The starting design was a nanobody of 125 residues, set against a MOSC domain-containing protein from Poales through its CDR2 and CDR3 loops. All structures and binding effects described here were computed, and none was measured.

Target: MFADAFPILIASQGSLDALNKILKEPVQMNRFRANIIVDGCHPYSEDLWKTVKINLLTFIGVRLRDCCKVPNVDQENATPGIEPNETLRTFRFGEVLRPSHKNKRQVFFGQNLVCKESLSANGKERIIKVGDPVYVLHSFSSPDEAPA

Starting nanobody: QVQLVESGGGLVQAGGSLRLACIASGRIHSTYEHAWFRQAPGKEREFVAAIYNLYGYTYYGESVKGRFTISRDNAKNTVYLQMNRLKPEDTAVYFCAAAEFYYPYPGDEGSYTFWGQGTQVTVSS

The predicted pose of the binder on its target:
Amino acid sequence: MFADAFPILIASQGSLDALNKILKEPVQMNRFRANIIVDGCHPYSEDLWKTVKINLLTFIGVRLRDCCKVPNVDQENATPGIEPNETLRTFRFGEVLRPSHKNKRQVFFGQNLVCKESLSANGKERIIKVGDPVYVLHSFSSPDEAPA
Amino acid sequence: QVQLVESGGGLVQAGGSLRLACIASGRIHSTYEHAWFRQAPGKEREFVAAIYNLYGYTYYGESVKGRFTISRDNAKNTVYLQMNRLKPEDTAVYFCAAAEFYYPYPGDEGSYTFWGQGTQVTVSS
Repeated sequence: MFADAFPILIASQGSLDALNKILKEPVQMNRFRANIIVDGCHPYSEDLWKTVKINLLTFIGVRLRDCCKVPNVDQENATPGIEPNETLRTFRFGEVLRPSHKNKRQVFFGQNLVCKESLSANGKERIIKVGDPVYVLHSFSSPDEAPA
Repeated sequence: QVQLVESGGGLVQAGGSLRLACIASGRIHSTYEHAWFRQAPGKEREFVAAIYNLYGYTYYGESVKGRFTISRDNAKNTVYLQMNRLKPEDTAVYFCAAAEFYYPYPGDEGSYTFWGQGTQVTVSS
């Protein structure tokens, strides 16, 4: 039951790089606390990922990751600020990305996934390592299509 | 690859209107995101307007907000810029641009990989 699974945050290096080009001070991915970081795709591609296979594991996209104020805290020294959320709010917010949803001002970075094999008894096959290829098997047509 | 061709530029009196069109041809991708930029002589290129393809959300530069309207006709692979109440300060070469990825930051020139040749707009006083 996907509603009972703990979500996993995936974000792309391309998304971070595109964001850092427009920030006055670049930020590190740890600001977003992503569990899985992927490379080799266009910025923000992960918004639309419905089914993703990494190694032997299959992940199902469930909703865009709402960016609370956690990314505004420098993870190395815990200093609060207003970026990156103020920049993300200009173009990665609910009215733009998910206009059919109520929360028009929510700010998004990354995609929440649930792992289909999270209840698997075969523990060795659940390991994901740096460098494992990522296969997008199915995509949503829009961010509104995701369950959330 | 996509090719962008602008049209509709010309000479117009202050207070007048023009409508620019940007026709995309070649290999068309549904994720291409369009914008208009302009460059006046001796000035840096300036963001004018952008439109996101999926839901049609639009952005405008402060100097044109309320006077210019960006729109698209996906059946014709064409993006339009309706320019009303033109001022001499709007005189520039207008460029259509496209990004090949989803939801680029509007006005970030580095995100737009395809550019048209530009069309001259001259507003006389």

With each chain numbered sequentially, CDR2 lay mainly against the target's helical residues T90, E95 and V96 and its loop residues F91, P99 and S142. CDR3 reached from H42–L48 on the target across V96 and L97 to F91, K21 and I22. This design was the first baseline.

## Variant 1: position 111

The substitution was S to T at position 111, in CDR3, where serine only grazed the target's K21. The modelled interaction became far weaker, and no reliable pose emerged. So light a contact does not explain the loss, though threonine's extra methyl may have disturbed the loop.

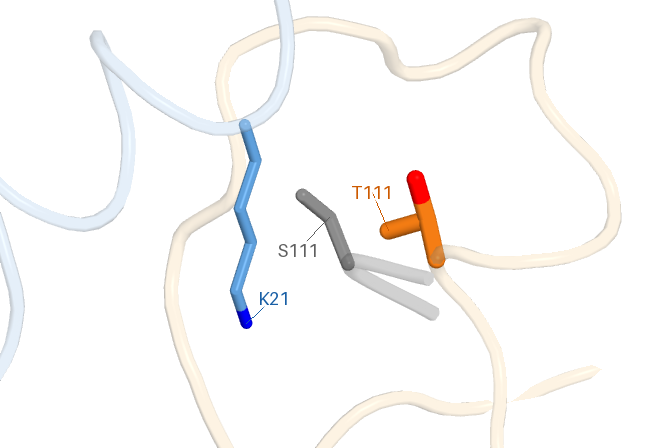
S to T at position 111 near the target's K21, with the old side chain gray, the new one orange and target residues blue. The close-ups each come from a single predicted structure, whose polar contacts are dashed; the text goes by what most predictions agree on, which may be fewer bonds.

## Variant 2: position 59

In CDR2, Y59 lay against the target's T90 and F91 and hydrogen-bonded to the T90 backbone. Changing Y to T at position 59 was predicted to be severely damaging, leaving the pose uncertain. Threonine keeps a hydroxyl but probably lacks the reach to replace tyrosine here.

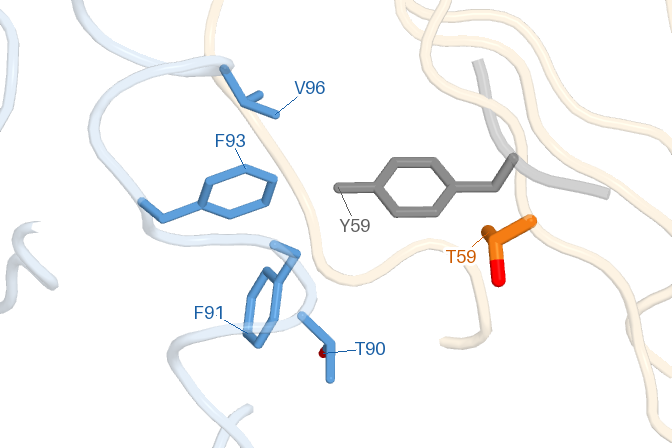
Y to T at position 59, with target residues T90, F91, F93 and V96.

## Variant 3: position 108

D to L at position 108 replaced a CDR3 residue that formed a salt bridge with the target's K21 and touched I22. Predicted affinity was much lower, with no dependable pose. Leucine cannot pair with lysine's charge, and the loop may also have needed a polar residue here.

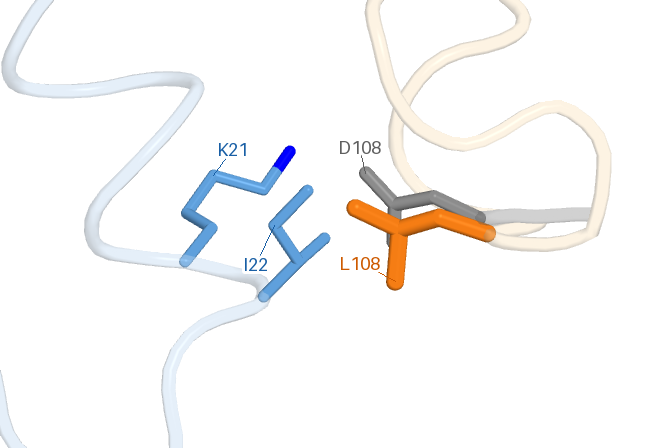
D to L at position 108, overlaid on the earlier pose, with the target's K21 and I22.

## Variant 4: position 106

P106 in CDR3 rested on the target's F91. The substitution of P to V at position 106 was predicted to destabilize the complex greatly, and the nanobody could not be placed with confidence. Both residues are nonpolar, so proline's restraint on the backbone may have been what mattered.

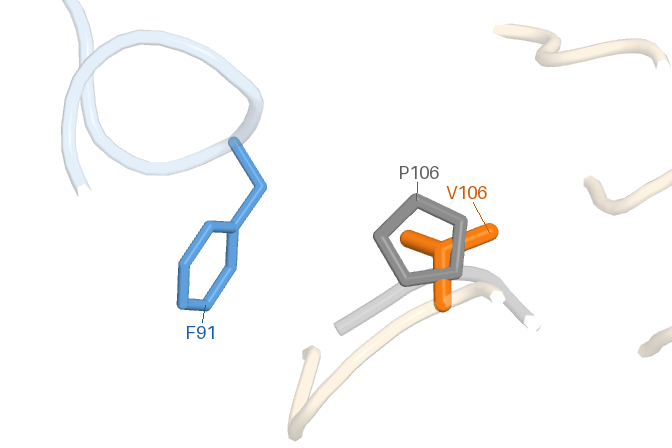
P to V at position 106, overlaid on the earlier pose, with the target's F91.

## Variant 5: position 105

Y to L at position 105 exchanged a CDR3 ring that lay against the target's I22 and F91. This variant was far inferior by the score and had no settled pose. The shorter, branched leucine probably could not span both nonpolar partners.

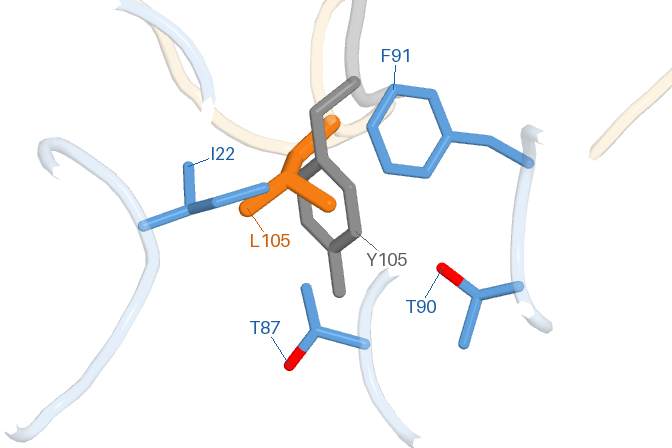
Y to L at position 105, overlaid on the earlier pose, with the target's I22, T87, T90 and F91.

## Variant 6: position 52

Y52 in CDR2 packed against the target's V96. With Y to I at position 52, the modelled interaction weakened sharply and no trustworthy pose remained. Isoleucine is a plausible partner for valine, which suggests that shape mattered beyond hydrophobicity.

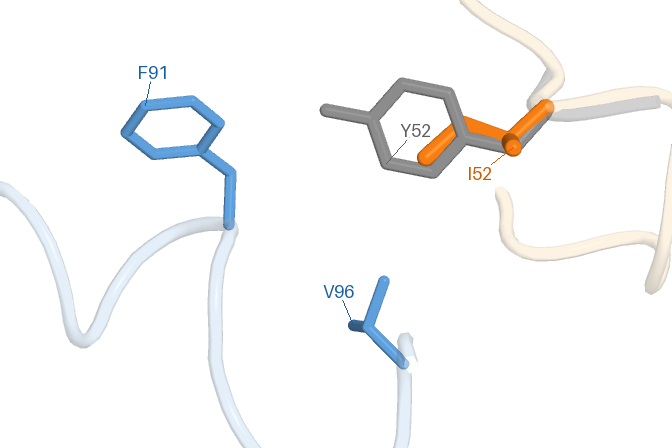
Y to I at position 52, overlaid on the earlier pose, with the target's F91 and V96.

## Variant 7: position 55

Y to S at position 55 replaced a CDR2 side chain that touched the target's P99 and hydrogen-bonded to S142 and D144. The change was predicted to be advantageous, and this variant became the baseline.

S55 instead hydrogen-bonded to the backbone of the target's V96. Elsewhere, the nanobody's Y103 gained contact with P143, while its Y102 lost contact with Y44 and D47, including the hydrogen bond to D47. Tyrosine may have been slightly too bulky for this site.

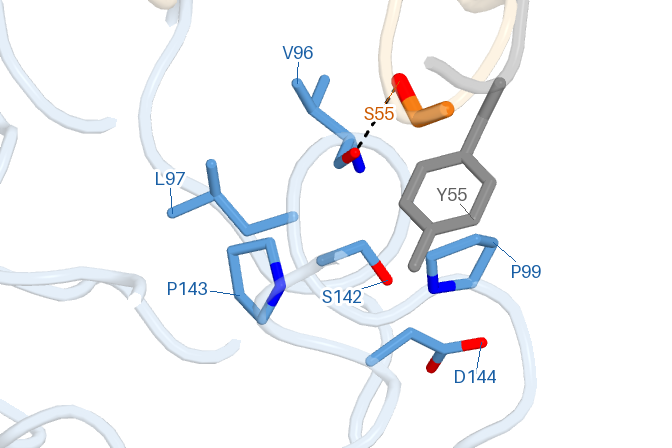
Y to S at position 55, with the target's V96, L97, P99, S142, P143 and D144.

## Variant 8: position 55

S to H at position 55 exchanged the serine bonded to the target's V96 backbone. The substitution was predicted to be tolerated, with essentially no change, and the baseline kept serine. H55 touched the target's P99 and D144 and hydrogen-bonded to S142. Polar residues smaller than tyrosine apparently had more than one way to fit.

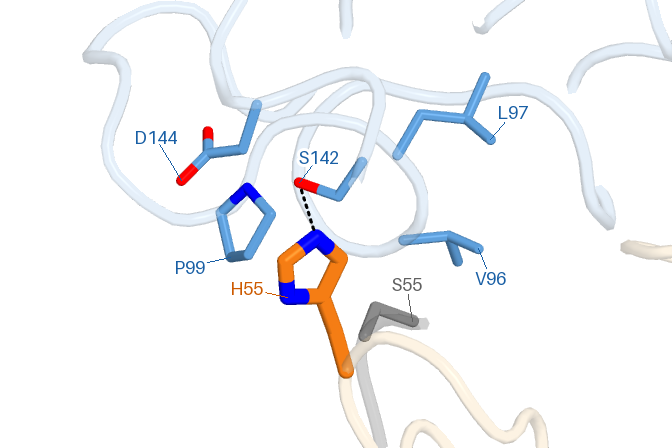
S to H at position 55, with the target's V96, L97, P99, S142 and D144.

## Variant 9: position 101

F101 in CDR3 covered the target's H42, P43 and Y44. After F to I at position 101, predicted affinity was much lower.

I101 kept H42 and P43 but lost Y44. New contacts from the nanobody's Y52 to F91, S55 to V96 and Y102 to Y44 did not compensate. This target loop seemed to need a broad aromatic face.

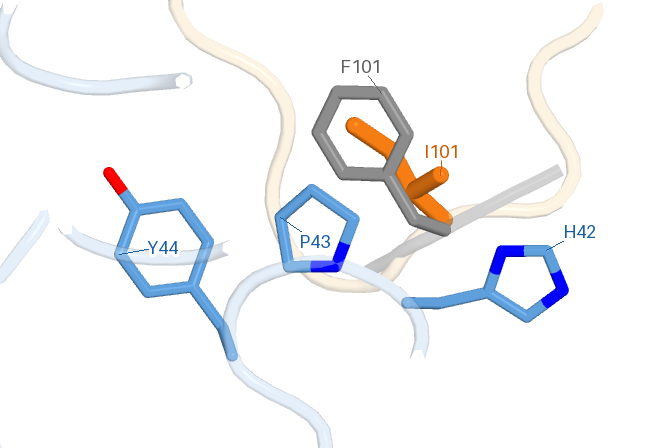
F to I at position 101, with the target's H42, P43 and Y44.

## Variant 10: position 59

Y to G at position 59 removed the side chain that touched the target's F91, at a residue hydrogen-bonded to the T90 backbone. The prediction was of a strongly destabilized complex, with no reliable pose. Glycine offers nothing to pack with and may also have loosened the backbone.

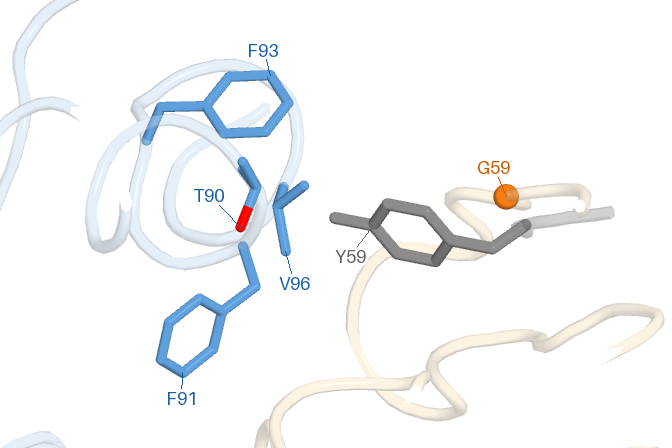
Y to G at position 59, with the target's T90, F91, F93 and V96.

## Variant 11: position 52

Y to F at position 52 took only the hydroxyl from the ring lying on the target's V96. The modelled interaction grew weaker.

F52 still touched V96, but the pose shifted. The nanobody's Y59 lost F91 and its bond to T90, and F101 lost P43. Meanwhile S55 gained packing with V96, and Y102 regained Y44 and its bond to D47. The hydroxyl may have helped orient the nanobody, although it showed no hydrogen bond to the target.

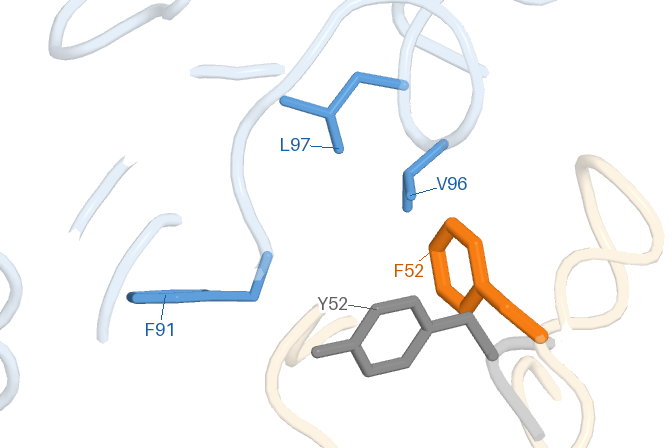
Y to F at position 52, with the target's F91, V96 and L97.

## Variant 12: position 102

In the baseline, Y102 of CDR3 touched only the target's L48. Y to I at position 102 was predicted to stabilize the complex, and it was carried forward alongside S55. I102 packed against both Y44 and L48 of the target, suggesting that a compact nonpolar side chain fitted there more snugly.

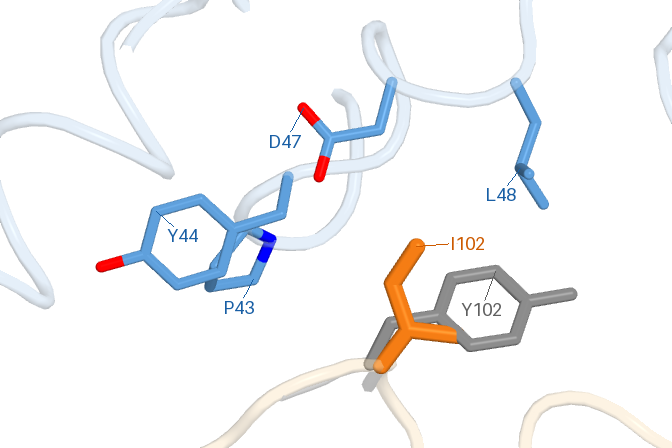
Y to I at position 102, with the target's P43, Y44, D47 and L48.

## Variant 13: position 52

Y to L at position 52 again replaced the ring against the target's V96. Predicted affinity fell far below that of the new baseline, and the pose was unresolved. Moving the branch point outward from isoleucine's evidently did not make up for the missing ring and hydroxyl.

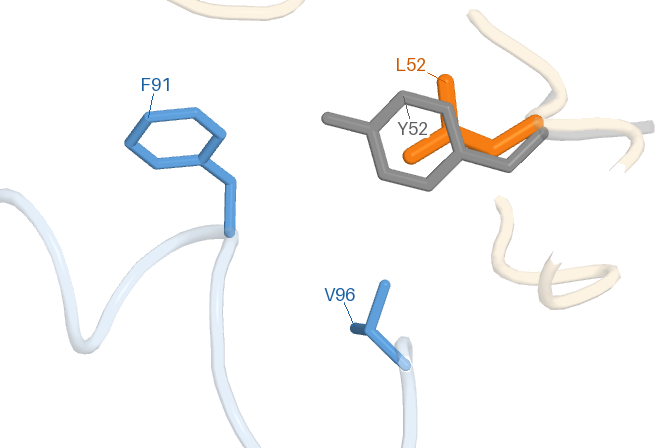
Y to L at position 52, overlaid on the earlier pose, with the target's F91 and V96.

## Variant 14: position 59

Y to A at position 59 shortened the residue that packed on the target's T90 and F91 and bonded to the T90 backbone. The variant was inferior by the score. A59 made no consistent target contact, probably for lack of reach. The contacts do not explain why the loss was milder than with threonine or glycine on earlier baselines.

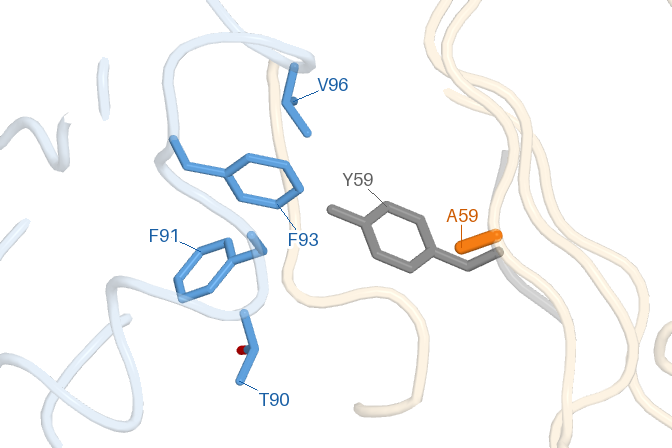
Y to A at position 59, with the target's T90, F91, F93 and V96.

## Variant 15: position 52

Y to V at position 52 put a smaller side chain in place of the ring on the target's V96. It was predicted to be highly damaging and gave no confident placement. Like isoleucine and leucine, valine probably could not fill the space of a flat ring.

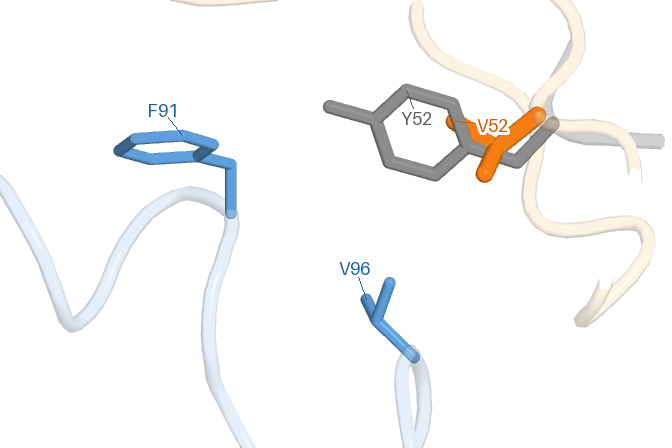
Y to V at position 52, overlaid on the earlier pose, with the target's F91 and V96.

## The resulting design

The best design was variant 12, carrying Y to S at position 55 and Y to I at position 102. Its predicted affinity was higher than that of the starting design, and its interface was modelled with confidence.

Final nanobody: QVQLVESGGGLVQAGGSLRLACIASGRIHSTYEHAWFRQAPGKEREFVAAIYNLSGYTYYGESVKGRFTISRDNAKNTVYLQMNRLKPEDTAVYFCAAAEFIYPYPGDEGSYTFWGQGTQVTVSS

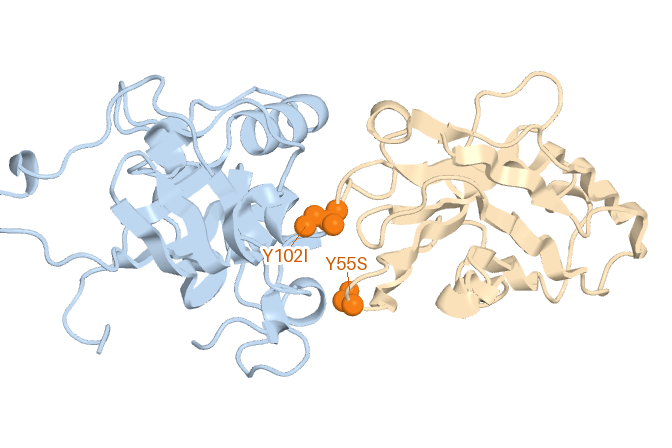
The final complex, with the target pale blue, the nanobody pale orange and the substituted side chains as orange spheres.

The predictions favored a nanobody with aromatic side chains on the target's nonpolar patches: Y52 on V96, Y59 on T90 and F91, F101 on H42–Y44, and Y105 on I22 and F91. They also favored keeping P106, S111 and D108, although D108 ended with only its I22 contact. The nanobody's L54, Y57 and Y103 contributed contacts but were never varied.

Two positions gained in the models from smaller side chains. Position 55 suited a polar serine or histidine, and position 102 a nonpolar isoleucine against the target's Y44 and L48. The predictions argued against shrinking Y59, putting branched aliphatic residues at 52, 101 or 105, or removing even the hydroxyl of Y52.